The target was a putative polyketide cyclase from *Streptomyces coelicolor*.

Target sequence: MAGHTDNEITIAAPMELVWNMTNDIEKWPGLFSEYASVEVLGRDDDKVTFRLTMHPDADGKVWSWVSERVADPVTRTVRAQRVETGPFQYMNIVWEYAETAEGTVMRWTQDFAMKPDAPVDDAWMTDNINRNSRTQMALIRDRIEQAAGERRTASVLAD

Starting binder sequence: GLTKKDLYEIATEALEFMFEDDGDYTAEDVKEFIIKKAIEKGVSDKQAKRYLKDVLKILYKMLARFGNI

The predicted pose of the binder on its target:
Amino acid sequence: MAGHTDNEITIAAPMELVWNMTNDIEKWPGLFSEYASVEVLGRDDDKVTFRLTMHPDADGKVWSWVSERVADPVTRTVRAQRVETGPFQYMNIVWEYAETAEGTVMRWTQDFAMKPDAPVDDAWMTDNINRNSRTQMALIRDRIEQAAGERRTASVLAD
Amino acid sequence: GLTKKDLYEIATEALEFMFEDDGDYTAEDVKEFIIKKAIEKGVSDKQAKRYLKDVLKILYKMLARFGNI
């Protein structure tokens, strides 16, 4: 049986800022709490291949994997997938952005299946992804809203 | 018996085994891999089977870290 998640958050910031900050992948260590680094391995047209490296675990083990993504600024949509799938049979990700009166809605959907040898099932990982997504989205919202406030202050002073 | 460090090392190796698997193995194969690694560290088969639960607990924590993009 496969897993599916669908999470969203409203960020009180302009679309262009939300899009630019969340798609500047080399700055993800300052946006997400869980990544130590991102290394771009290659670009092929709009497709970016990159290595994600997490902060060390309790025993100092460092986990990393390769993913790829295509960001389309016209549709404000990102499609991504793991290349090194780790414990997943596959992991496919879509990010969608929409403008509202309250700001920008950022939505993450994921479609995956765990490998047959994983000691956890799709339902367990679905709950885990939902908890992590809510945590990271709230952190990202707070950081982007802080940046939006700082830009407004800097613009006022420069005028 | 096995130390906390030993259990973490076994869990790490089990996770790496899963990473390299192309869908050919089952969760039972991962359990047998864990037991084999414990025996290689110098415990009996009976002791290794008792440690399985502890190693799986560590694996669950490791797997939780992969719940992202």

All structures and outcomes below were predicted by computation, and none was measured in an experiment.

## Trial 1: M18I and A64K

Given M18I and A64K, the binder was predicted to bind better than the starting design. In helix 1, Met18 had lain against target Asp117, Ala118 and Pro119, whereas Ile18 met Pro87 and Asp117 and kept the backbone hydrogen bond to target Lys115. In helix 3, Lys64 retained the alanine's backbone bond to target Asn128 and added packing against Trp124 and Asn128, despite the like charge of target Arg131 nearby. Either side chain may have improved the fit, and both substitutions were carried forward.

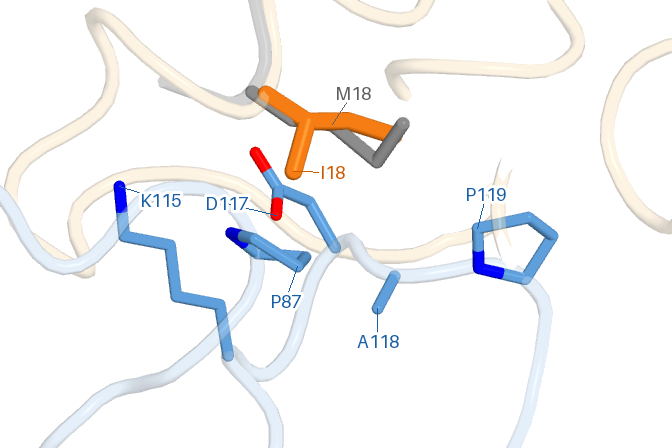
M18I, with the old side chain in gray, the new one in orange, and target Pro87, Lys115, Asp117, Ala118 and Pro119 in blue. These views use one predicted model apiece and draw its polar contacts as dashes; a bond that most other predictions lack is treated as absent in the text.

## Trial 2: F17L

Predicted binding strength for the F17L variant was level with the running best. Both phenylalanine and leucine at this helix 1 position only grazed target Asp117, suggesting that the ring contributed little to the interface. Phe17 was retained.

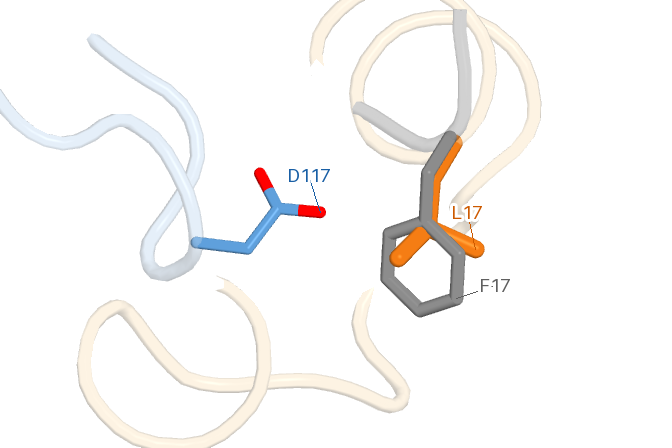
F17L beside target Asp117.

## Trial 3: Y25S and A27P

The binder with Y25S and A27P matched the running best in predicted binding. Loop residue Tyr25 had brushed target Pro116 and Asp117, and serine rested against Asp117. In helix 2, Pro27 also met Asp117 but lost the backbone hydrogen bond from Ala27 to target Pro116, consistent with proline's lack of an amide hydrogen. The pair was not adopted.

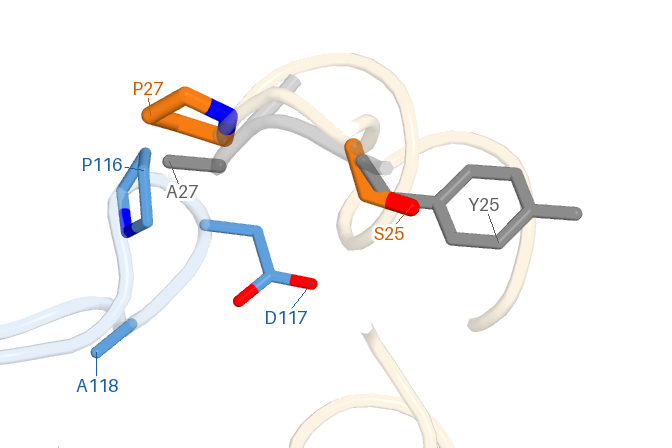
Y25S and A27P near target Pro116, Asp117 and Ala118.

## Trial 4: Y8R

With Y8R, the binder was expected to bind slightly better than the running best. Tyr8 in helix 1 had leaned on target loop residue Asp59. Arginine preserved that contact and added a salt bridge, so charge complementarity was the probable source of the small gain. Y8R was carried forward.

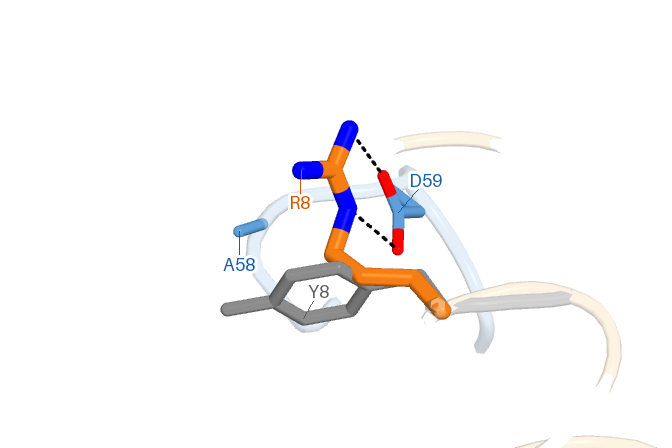
Y8R beside target Ala58 and Asp59.

## Trial 5: F17L, L63M and G67N

Computed affinity for the variant combining F17L, L63M and G67N was about that of the running best. Position 17 remained peripheral, and Met63 in helix 3 covered the same nonpolar patch as leucine: target Pro87, Pro119, Val120 and Trp124. In the binder's C-terminal loop, Gly67 had bonded to target Asn132 through its backbone; Asn67 also hydrogen-bonded there and packed against Ile129 and Asn132. Contacts lost elsewhere may have offset these additions. None of the substitutions was kept.

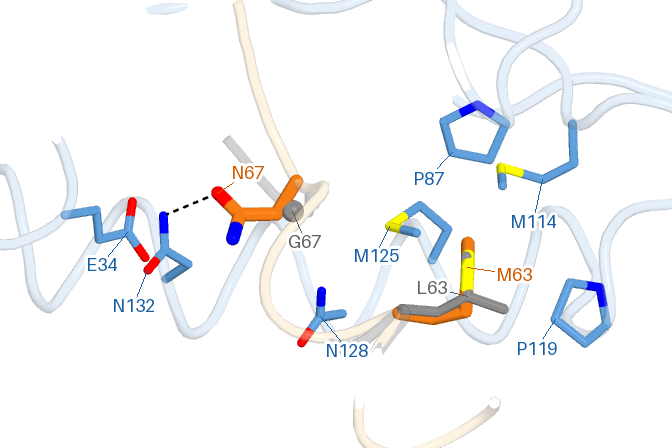
L63M and G67N among target residues including Pro87, Pro119, Asn128 and Asn132.

## Trial 6: T12V

The T12V binder was modelled as equalling the running best. Thr12 in helix 1 had sat against target Lys61 and Trp63, while the similarly sized valine scarcely reached them. Neither the hydroxyl nor the closer contact appeared essential, and Thr12 stayed.

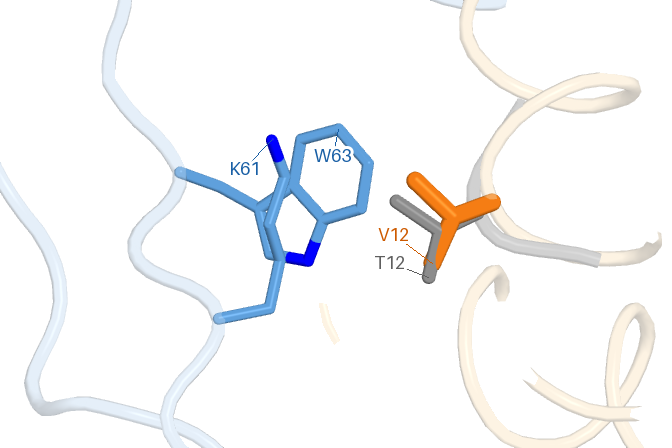
T12V beside target Lys61 and Trp63.

## Trial 7: I69Q

Given I69Q, the binder was predicted to bind much as the running best did. Its terminal isoleucine had nestled against target Trp28, Phe32 and Trp95. Glutamine instead packed against target strand residues Ile93 and Trp95, hydrogen-bonded to Trp95 and Gln110, and made backbone bonds to Tyr35 and Arg82. Polar interactions apparently compensated for lost hydrophobic contact. The running best was unchanged.

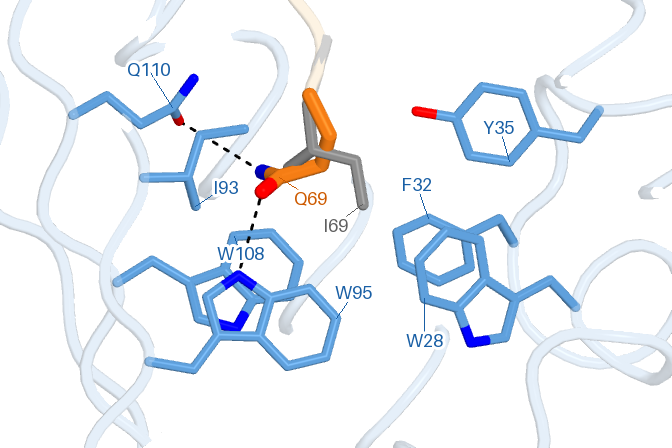
I69Q among target residues including Trp28, Phe32, Tyr35, Ile93, Trp95 and Gln110.

## Trial 8: A27P and F66M

Predicted binding for the variant with A27P and F66M was far weaker than for the running best. The binder could not be placed reliably, leaving its new contacts unknown. Previously, Ala27 had bonded to the backbone of target Pro116, and Phe66 in helix 3 had packed against target Met54, Trp63 and Trp65. Because A27P had been tolerated in trial 3, removal of the ring from this aromatic patch was the likelier cause, although F66M was not tested alone. The pair was rejected.

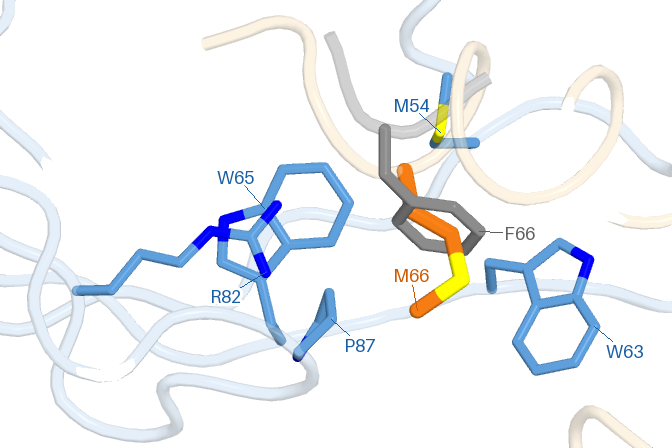
The F66M site with target Met54, Trp63, Trp65, Arg82 and Pro87.

## Trial 9: R8Y and Y60I

The binder with R8Y and Y60I was computed to be on a par with the running best. Restoring Tyr8 removed the salt bridge to target Asp59. In helix 3, Ile60 kept the tyrosine's contacts with target Pro119 and Val120 and also reached Trp124. A small gain there may have balanced a small loss at position 8. The variant was set aside.

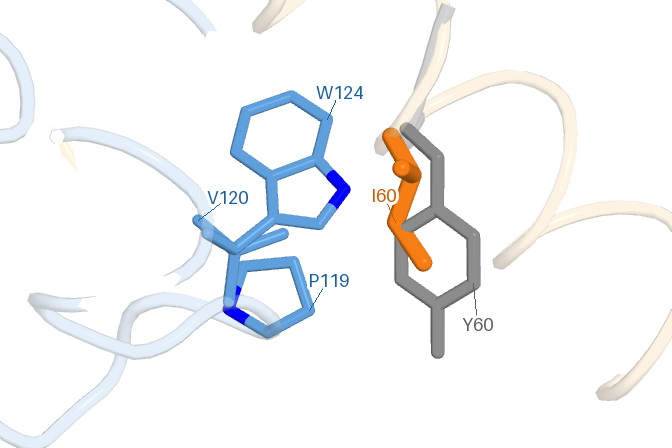
Y60I beside target Pro119, Val120 and Trp124.

## Trial 10: N68F

With N68F, the binder was expected to bind worse than the running best. Asn68 in the C-terminal loop had contacted target Glu34 and Trp65 and hydrogen-bonded to Arg82. Phenylalanine lay against target Glu34 and Asn132 and made no bonds to Arg82. A bulky nonpolar ring probably suited this charged site poorly, and Asn68 was retained.

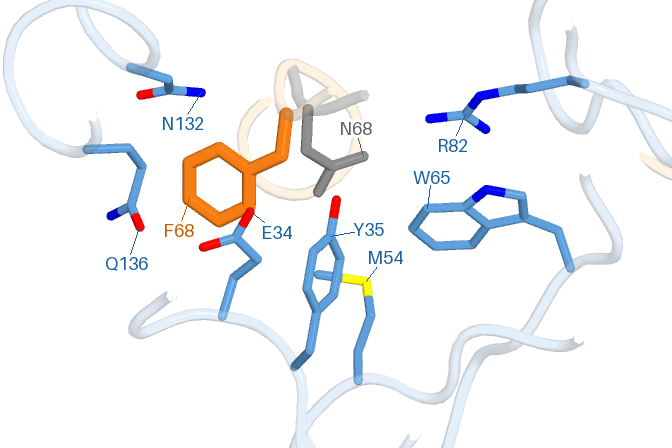
N68F among target residues including Glu34, Trp65, Arg82 and Asn132.

## Trial 11: F19Y, Y25H and R65Y

Modelled affinity for the variant with F19Y, Y25H and R65Y fell far below that of the running best. In helix 1, Tyr19 still met target Gly86 and Pro87 but lost the phenylalanine's contact with Trp63. His25 touched target Asp117 without the earlier backbone bond. In helix 3, Tyr65 stayed against target Met54 and Asp57 and reached Trp63, but lacked the arginine's charge and its hydrogen bond to the His55 backbone.

Binder Thr12 also lost its packing, and binder Glu16 its salt bridge to target Lys61, suggesting that helix 1 had shifted. No single substitution could be blamed, and all were discarded.

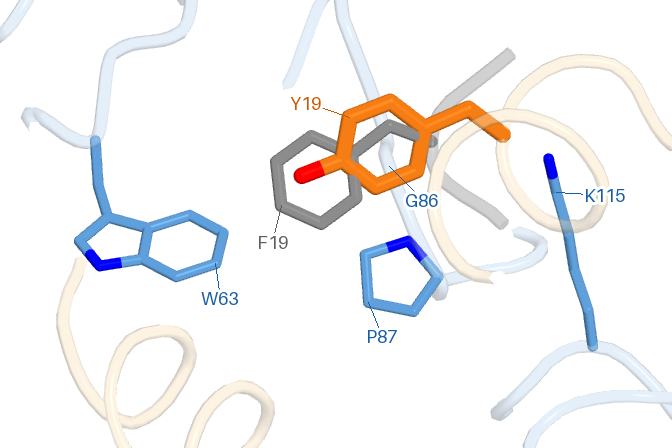
F19Y near target Trp63, Gly86, Pro87 and Lys115.

## Trial 12: D21R and I69Q

The binder with D21R and I69Q slightly underperformed the running best in predicted binding. Loop residue Asp21 had lain near the like-charged target Asp117; arginine formed a salt bridge there but approached the positive target Lys115. Gln69 again exchanged some aromatic contacts for hydrogen bonds, though none reached target Gln110. Since I69Q alone had been neutral, the decline pointed to D21R, perhaps through repulsion from Lys115. The pair was not kept.

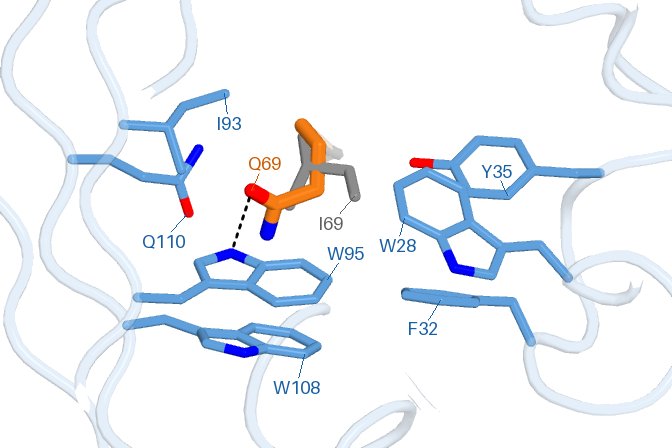
I69Q with target residues including Tyr35, Ile93, Trp95 and Gln110.

## Trial 13: A27P, Y60I and I69Q

Given A27P, Y60I and I69Q, the binder was predicted to bind slightly better than the running best. Pro27 replaced the backbone bond to target Pro116 with packing, and Ile60 added contact with target Trp124. Gln69 left target Trp28 and Phe32, rested on Ile93 and Trp95, and hydrogen-bonded to Trp95 and Gln110, with backbone bonds to Trp65 and Arg82. Each substitution had appeared in a neutral variant, so small effects may have accumulated. All three were carried forward.

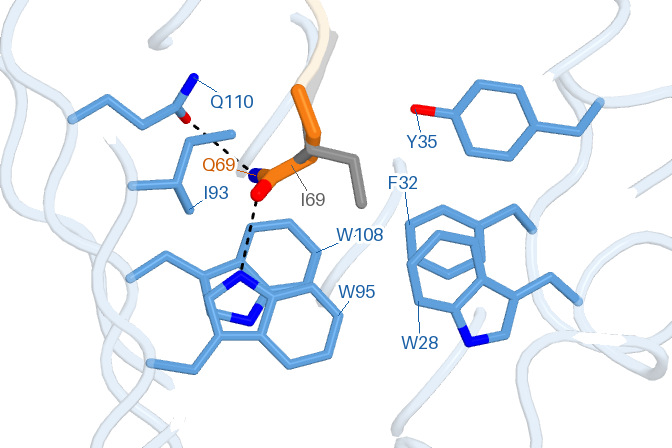
I69Q with target residues including Trp28, Phe32, Ile93, Trp95 and Gln110.

## Trial 14: Y25I

Computed binding strength for the Y25I variant was level with the running best. Isoleucine lay against target Asp117 as tyrosine had, suggesting that this loop position did not require a ring. Tyr25 was retained.

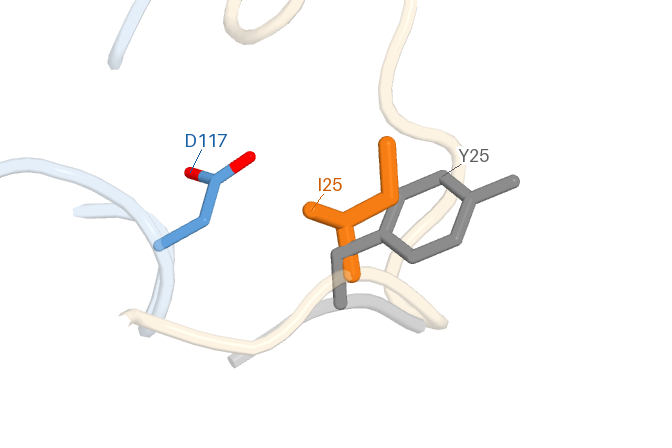
Y25I beside target Asp117.

## Overall best design

The overall best came from trial 13 and carried Y8R, M18I, A27P, Y60I, A64K and I69Q. It was predicted to bind far better than the starting design, with a confidently modelled interface.

Final binder sequence: GLTKKDLREIATEALEFIFEDDGDYTPEDVKEFIIKKAIEKGVSDKQAKRYLKDVLKILIKMLKRFGNQ

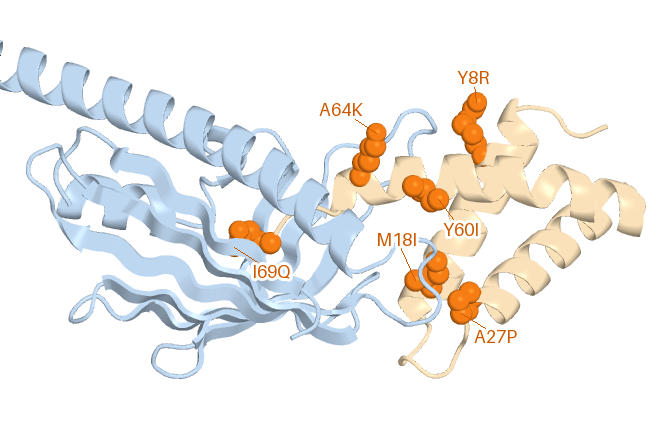
The final complex, with the target in pale blue, the binder in pale orange and side chains that differ from the start as orange spheres.

The predictions favored a nonpolar binder face with polar groups at its edges. Phe19 and Phe66 covered the region around target Trp63, while Ile18, Ile60 and Leu63 supplied aliphatic packing across target Pro87, Pro119, Val120 and Trp124, joined by the long side chain of Lys64. Arg8 complemented target Asp59, Glu16 paired with target Lys61, and Arg65 lay beside target Asp57. The tail favored a hydrogen-bonding residue at position 68 near target Arg82, and accepted isoleucine or glutamine at 69. Binder positions 12, 17 and 25 tolerated the single substitutions tried.

The predictions argued against a bulky nonpolar residue at binder position 68 and, more mildly, arginine at 21. They also supported leaving Phe19, Arg65 and Phe66 intact, although that evidence, like that for positions 18, 60 and 64, came only from combined substitutions.